Shaping a minibinder for an SseB family protein

One glutamate stands out on our target, an SseB family protein from Nocardioides. It sits in a loop between two nearby prolines, where a tryptophan, a leucine and an arginine of the starting 66-residue minibinder all meet it.

Target sequence: MSENDAQAEAEAMLTQLAATIALLPQELPEGEEPAPEGTIALPVVEQDGTSYVPVFTSRESLAAAGADPDHAVEVALVQLAAGWPSDELWLAVDPASENALTLPPDVVRALPGFVGAGPNGTL

Starting binder: SRFLRALGIRPAGEGFRPRPMTEALRVFWAALRSGRSREVTLPETGTRVRMLRVDLNAARRAARAN

Structure prediction before any mutation:
């Protein structure tokens, strides 16, 4: 595989992720007051000194990780990326799937730049 | 691919450990729903899960303020 083909593949993947709506599980203890409007709960998973925020692109993927799809909220990945809370958090997309991906914080913060890139994908 | 790795993007089976992550998430959500804990650690793998609250509207407001 040539270097140009590999780069084009990566840019296409990032463009697709920038167009993705994620499901974020919003599990709360019974009886707890709802969070303020606009606030979401993000699980943060730490493994071997690296922290990941898992997100899910289907109800099936979310349920496979043990969350209730009926308690999930939809958030565009670029909206989540624009409000990314830390330069040390990675994004883990569909972590129970054979198609799981992890994105480092720099790549997460770059996602809004891929919106509307189209078939050419040059940003 | 090699370019994806240069960016730090890791596909399934490279980088993080998916089964310990999903096991830890299942335990975490059950503990959270029952009120037992807001943080868990799987003893076998050391995988830890905690909650972070984020105000997505505040981030947008800060970005537009000046």
């Amino acid at each position: 595989m040539s270097e140009n083909d590999a780069q084009a593949e990566a840019e296409a993947m990032l463009t697709q992720l920038a167009a993705t709506i994620a499901l974020l599980p919003q599990e709360l203890p019974e009886g707890e007051e709802p969070a303020p409007e606009g606030t979401i709960a993000l699980p943060v998973v730490e493994q071997d000194g690296t922290s990941y925020v898992p997100v899910f692109t289907s109800r099936e993927s979310l349920a496979a990780a043990g969350a209730d799809p009926d308690h999930a909220v939809e958030v565009a990945l670029v909206q989540l990326a624009a409000g990314w809370p830390s330069d040390e958090l990675w994004l883990a997309v569909d972590p129970a799937s054979e198609n799981a991906l992890t994105l480092p914080p720099d790549v997460v913060r770059a996602l809004p730049g891929f919106v509307g890139a189209g078939p050419n994908g040059t940003l | 691919s090699r370019f994806l790795r240069a960016l730090g993007i890791r596909p399934a089976g490279e980088g993080f450990r998916p089964r310990p992550m999903t096991e830890a998430l299942r335990v975490f959500w059950a503990a959270l729903r029952s009120g037992r804990s807001r943080e868990v650690t799987l003893p076998e793998t050391g995988t830890r899960v905690r909650m972070l609250r984020v105000d997505l509207n505040a981030a947008r407001r800060a970005a537009r303020a000046n």

Every structure and binding change here is a computational prediction, not an observation. Mutations are always in the binder, and the residues they touch belong to the target. Each mutant is built on the current lead, initially the starting binder.

The first mutant combines Phe3→Trp, Arg33→Asn, Arg50→His and Met51→His. Phe3 rests on the target's Ala6, Gln7 and Ala10, Arg33 forms a salt bridge with Glu27, and strand residues Arg50 and Met51 touch Val44 and Ala41. Its predicted binding is weaker than the current lead's. Asn33 loses the salt bridge and a backbone hydrogen bond to Glu30, which may contribute.

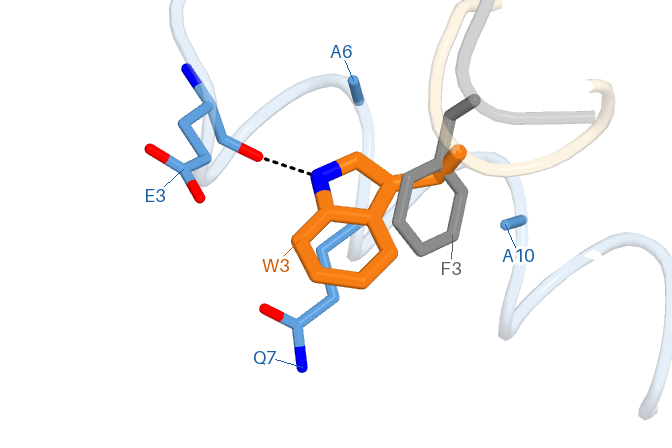
Phe3→Trp, with the old side chain gray, the new one orange, and target residues Glu3, Ala6, Gln7 and Ala10 blue. Dashes in these pictures mark polar contacts in a single prediction; only those that persist from model to model count as bonds in the text.

Next come Ser1→Trp, Phe3→Asn, Trp29→Lys and Thr47→Asn. Trp29, on the binder's second helix, lies against Pro25, Glu27, Phe56 and Ala65 through Ala67, while Thr47 touches Gln47. Binding afterward is predicted to be far weaker. No reliable bound structure emerges, so blaming the two lost aromatic side chains is only a guess.

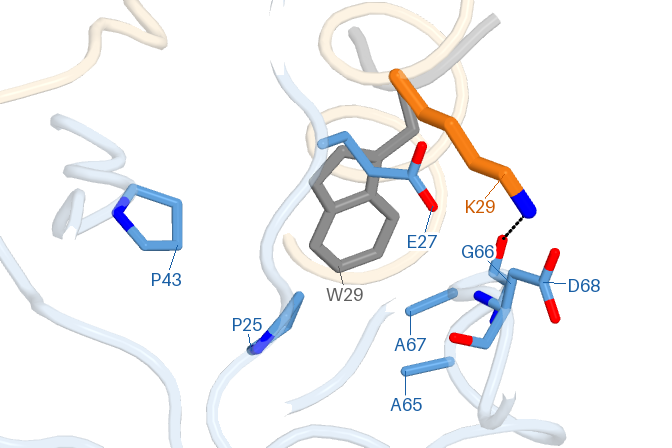
Trp29→Lys beside target Pro25, Glu27 and Gly66.

Another mutant carries Phe3→Trp, Gly8→Ile, Arg10→His and Trp29→Asn. In the binder's loop, Arg10 pairs its backbone with Thr102. This variant is modelled as a worse binder than the lead. That pairing disappears, and Asn29 reaches neither Pro25 nor Phe56. Either loss could matter.

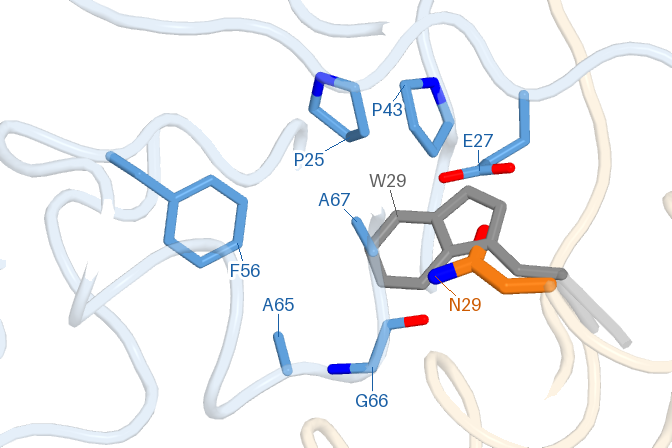
Trp29→Asn beside target Pro25, Glu27 and Phe56.

Leu4→Ile, Leu7→Phe, Ile9→Met and Arg53→Ile follow. Leu4 touches Ala10 and Met13, Leu7 grazes Leu14, Ile9 meets Leu103 and Val107, and Arg53 pairs with Glu32. Under these mutations, computed binding is essentially unaffected, and the lead stays. Phe7 and Met9 settle against Leu14, and Ile53 against Thr39 and Ala41, perhaps offsetting the lost salt bridge.

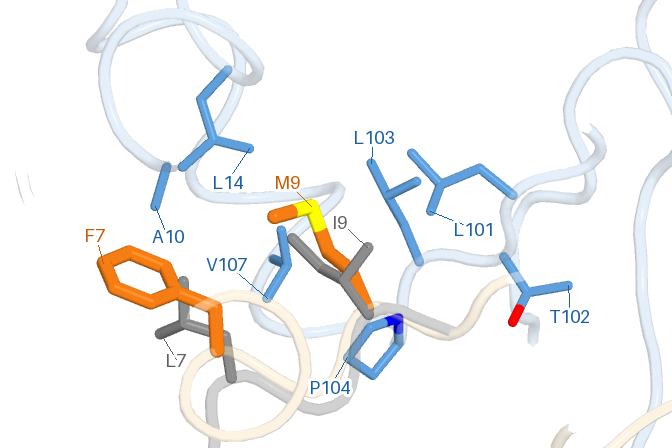
Ile9→Met and Leu7→Phe near target Ala10, Leu14 and Leu103.

Phe3→Trp, Leu7→Ile, Ile9→Leu and Thr47→Phe revisit that hydrophobic patch and the Gln47 contact. Predicted affinity worsens sharply. Leu9 trades Val107 for Met13 and Leu14, while Trp3 and Phe47 both still touch the target. The contacts do not explain so large a drop.

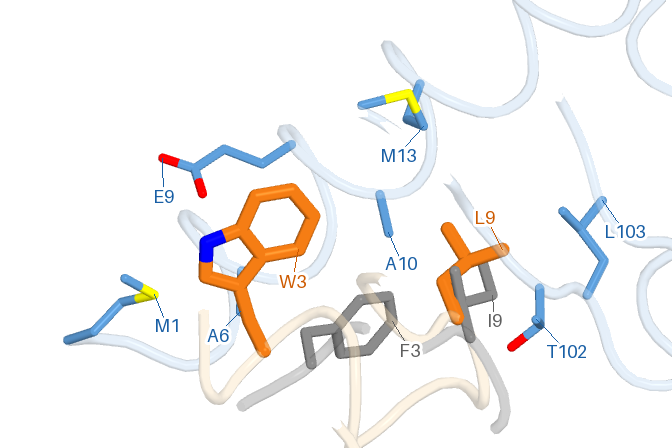
Ile9→Leu and Phe3→Trp near target Ala6, Met13 and Leu103.

Now take Met21→Val, Trp29→Met, Met51→Trp and Arg60→Leu. Met21, on the second helix, nestles among Val45, Gln47, Tyr52 and Pro95. The model marks this as probably a far worse binder. Val21 keeps only Val45, and Met29 loses Phe56 and Ala65, suggesting that the smaller side chains underfill their sites.

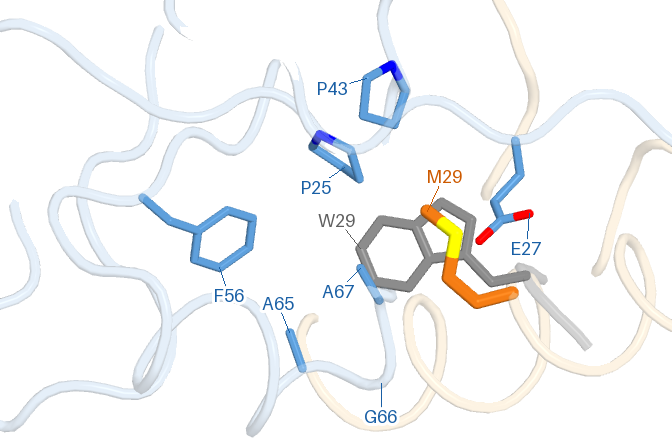
Trp29→Met beside target Pro25, Phe56 and Ala65.

Met21→Phe arrives with Arg48→Lys, at a strand position that holds Glu46 through both backbone and salt bridge. This mutant's predicted binding is on par with the lead's, so it is not kept. Phe21 retains most of methionine's neighbors and adds Pro54, while Lys48 keeps only the backbone bond. A large hydrophobic substitute seems acceptable at 21.

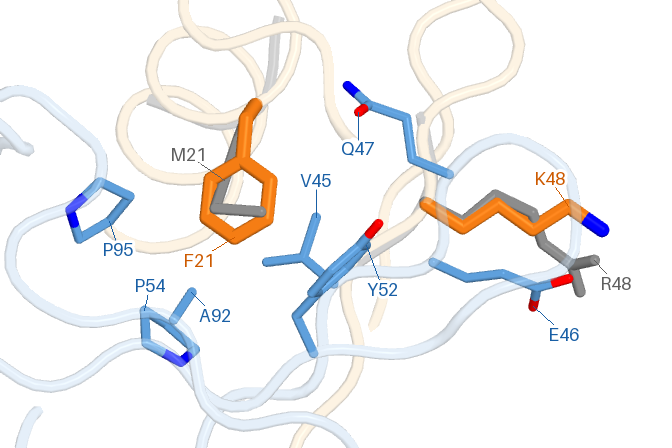
Met21→Phe and Arg48→Lys near target Val45, Glu46 and Tyr52.

The next set is Pro11→Arg, Thr22→Val, Arg53→Leu and Leu56→Pro. Thr22 touches Ala65 and Ala96, and Leu56 bonds to the Gly38 backbone while contacting Ile40, Val75 and Leu80. Expected binding afterward is about the same, leaving the lead unchanged. Pro56, lacking an amide hydrogen, loses that bond and keeps only Ile40. New packing at the other three positions may compensate.

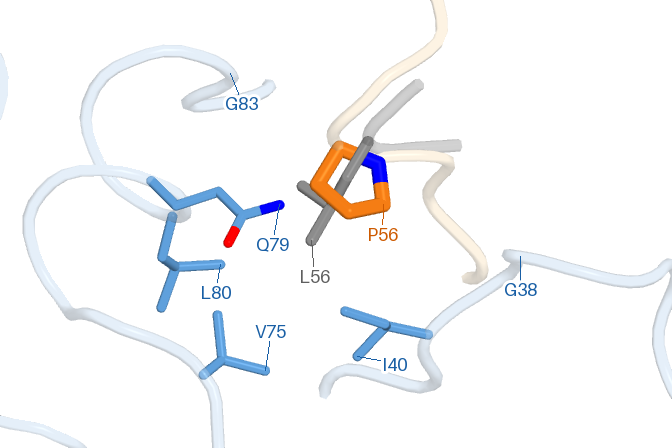
Leu56→Pro beside target Gly38, Ile40 and Leu80.

Arg2→Val and Asp55→Tyr replace a salt-bridge partner of Glu3 and a residue that skims Thr39. The variant is modelled as roughly as good a binder as the lead, which stays. Tyr55 leans on Thr39, while the binder's salt bridges from positions 2 and 53 vanish, so neither looks essential.

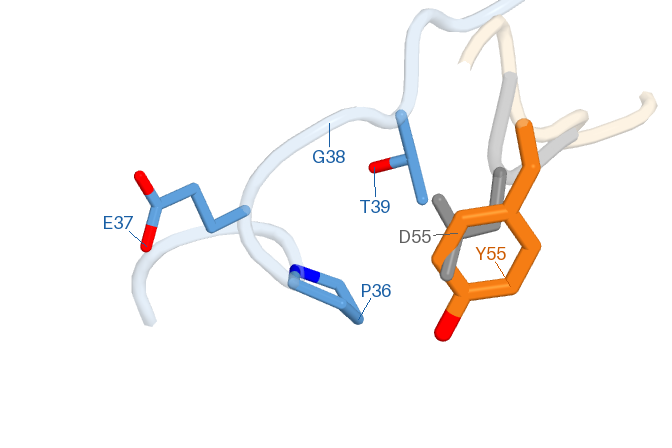
Asp55→Tyr beside target Gly38 and Thr39.

Pro11→Arg and Arg53→Leu return, alongside Leu32→Trp and Thr47→Val. Leu32, on the second helix, lies against Glu27 and Pro29. Under these mutations, predicted binding is better, and all four enter the current lead. Trp32 adds a hydrogen bond to the Glu27 backbone, Arg11 meets Leu101, Val47 keeps Gln47, and Leu53 covers Thr39 and Ala41. Aromatic rings often stack well on proline, so Trp32 plausibly helps, though its effect is not isolated.

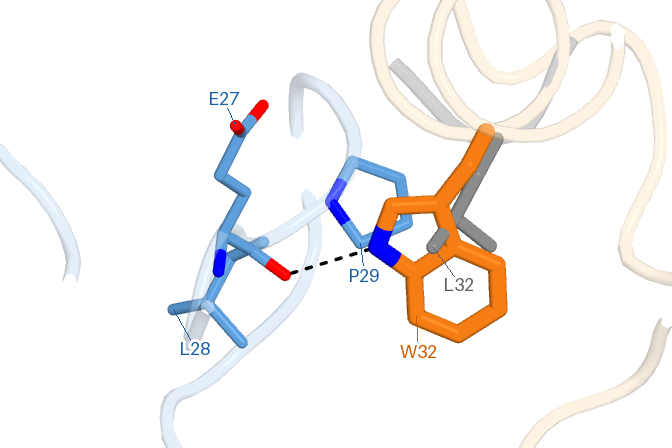
Leu32→Trp beside target Glu27, Leu28 and Pro29.

Phe3→Ser and Trp32→Phe then alter the ring on the target's opening helix and the one on Pro29. Computed affinity is roughly maintained, and the lead stands. Ser3 hydrogen-bonds to the Gln7 backbone, and Phe32 preserves the packing without tryptophan's hydrogen bond. The ring may matter more than that bond.

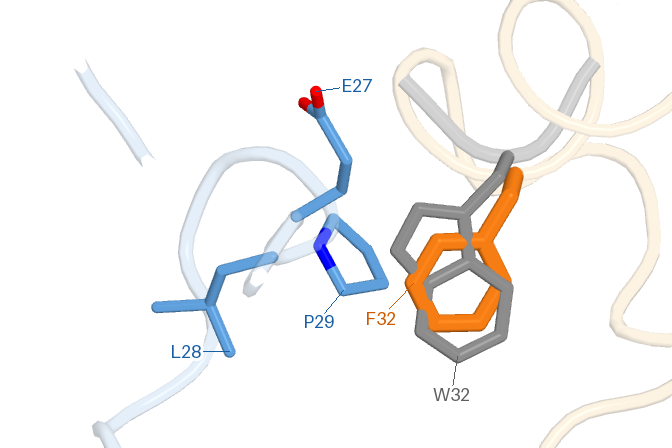
Trp32→Phe beside target Glu27 and Pro29.

Pro20→Gln is paired with Trp29→Ser. Pro20 only brushes Gln47, whereas Trp29 now covers Pro25, Glu27, Pro43, Gly66 and Ala67. The prediction is that this probably binds far worse. Gln20 remains peripheral, and Ser29 exchanges all that packing for a hydrogen bond to Glu27, making the missing ring the likely cause.

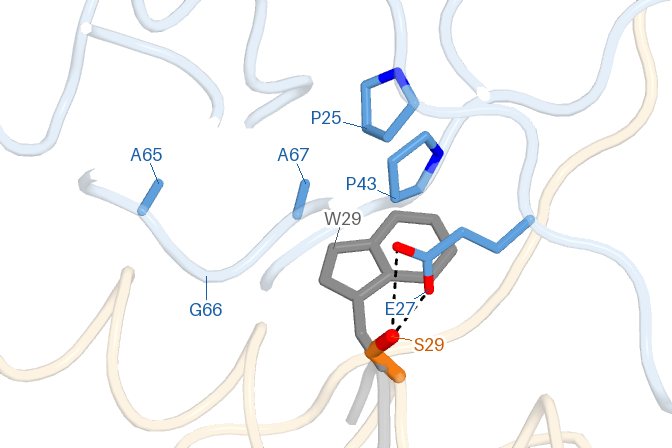
Trp29→Ser beside target Pro25, Glu27 and Pro43.

Leu7→Met, Trp29→Gln, Trp32→Gln and Arg33→Phe include all three binder residues around Glu27. This mutant's modelled binding is weaker than the lead's. Gln29 bonds to the backbones of Gln26, Leu28, Asp68 and His71, and Gln32 to Glu30. Polar groups must shed water to make such bonds, which may not repay the lost tryptophan packing and Arg33 salt bridge.

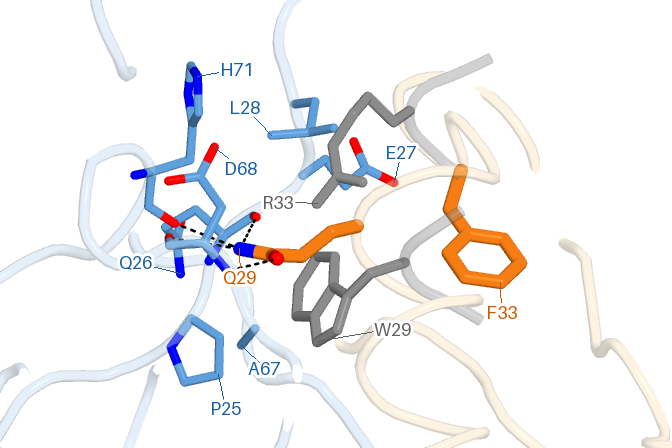
Trp29→Gln and Arg33→Phe near target Gln26, Glu27 and Asp68.

Trp29→Asp, Trp32→His, Arg48→Leu and Leu56→Met change both tryptophans beside Glu27, plus the partners of Glu46 and Ile40. Binding afterward is predicted to be far weaker. The model cannot place the binder with confidence, but a negative charge among prolines and beside Glu27 is a plausible liability.

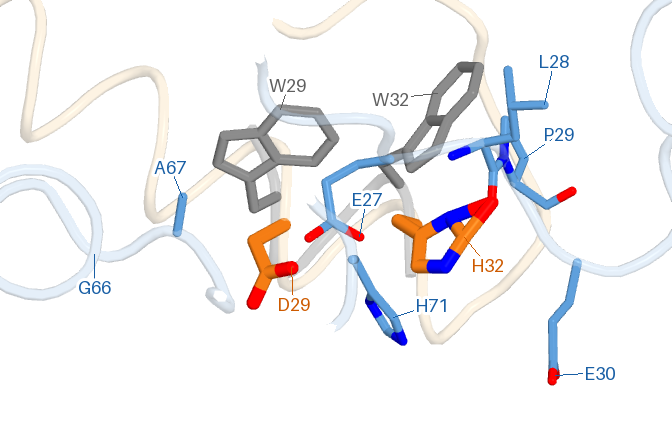
Trp29→Asp and Trp32→His near target Glu27, Pro29 and Glu30.

Consider Arg2→Phe, Arg17→Ile, Arg50→Tyr and Met51→Phe. Loop residue Arg17 makes a backbone hydrogen bond to Gln47 and a salt bridge with Asp48, while Arg50 and Met51 line Ala41 through Val44. The variant is computed to be a much worse binder than the lead. The strand contacts survive, but Phe2 disengages and Ile17 loses both interactions. Loosening that loop may contribute, though the size of the drop is unexplained.

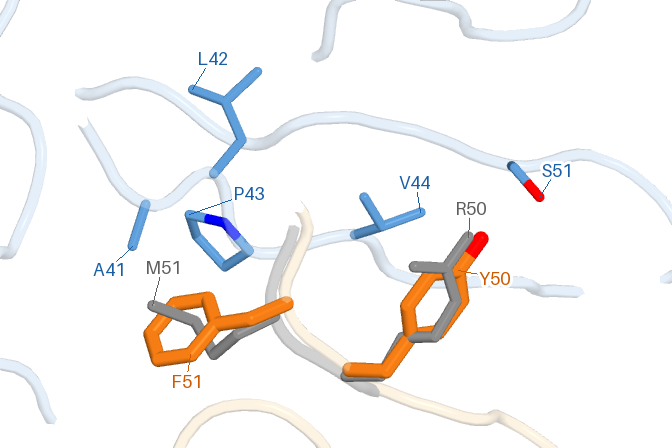
Met51→Phe and Arg50→Tyr near target Ala41, Pro43 and Val44.

Phe3→Met, Arg17→Glu, Trp29→Phe and Asn57→Arg alter contacts with the target's opening helix, Asp48, the Pro25 patch and, faintly, Gly38. Under this set, predicted binding is better, and it becomes the current lead. Met3 keeps phenylalanine's neighbors, Glu17 retains the Gln47 bond without the salt bridge, and Phe29 holds both prolines, Gly66 and Ala67. A smaller aromatic ring apparently suffices, but no single mutation can claim the gain.

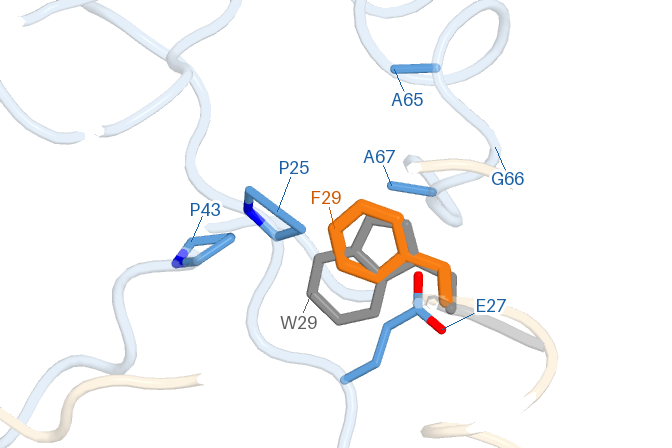
Trp29→Phe beside target Pro25, Pro43 and Gly66.

Thr22→Val and Arg48→His replace residues touching Ala96 and Glu46. Predicted affinity improves, and both are kept. Val22 adds Pro95, while His48 retains only the backbone bond. Swapping a hydroxyl for a methyl may suit this nonpolar loop, although Val22 also appeared in an earlier neutral mutant.

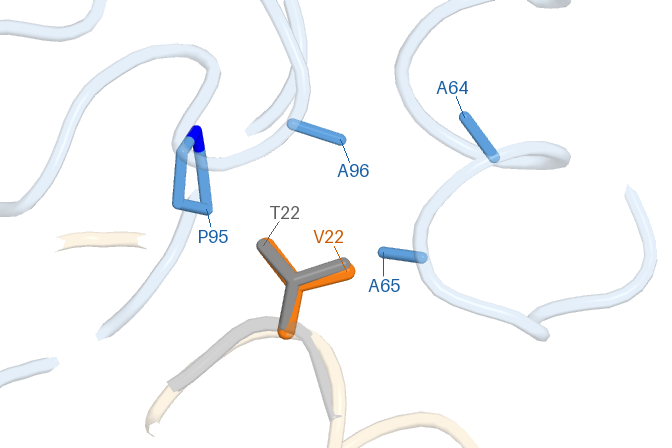
Thr22→Val beside target Pro95 and Ala96.

That mutant is the best design overall, predicted to bind far better than the start.

Final binder: SRMLRALGIRRAGEGFEPRPMVEALRVFFAAWRSGRSREVTLPETGVHVRMLLVDLRAARRAARAN

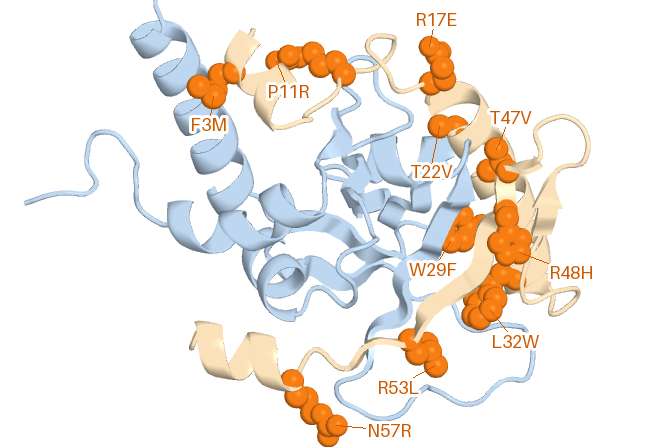
The final complex, with the target pale blue, the binder pale orange, and side chains that differ from the start as orange spheres.

The predictions favor a binder whose second helix presents a broad hydrophobic face. Position 29 wants an aromatic ring against the target's Pro25, Pro43, Gly66 and Ala67, and every mutant without one fared worse, though each carried other mutations too. Around it, the model favors a large hydrophobic residue at 21, valine at 22, a ring at 32 against Pro29, and arginine at 33 facing Glu27.

The binder's residues 48 to 56 pair backbones with the target from Glu46 to Gly38, and the salt bridges from positions 48 and 53 appear dispensable. Binder position 3 tolerates varied side chains, and at 17 the backbone bond to Gln47 seems more useful than positive charge. Replacing the binder's Met51 calls for caution, since that occurred only in mutants with weaker predicted binding. Above all, the predictions argue against trading the ring at 29 for a small, polar or charged side chain, even one that makes new hydrogen bonds.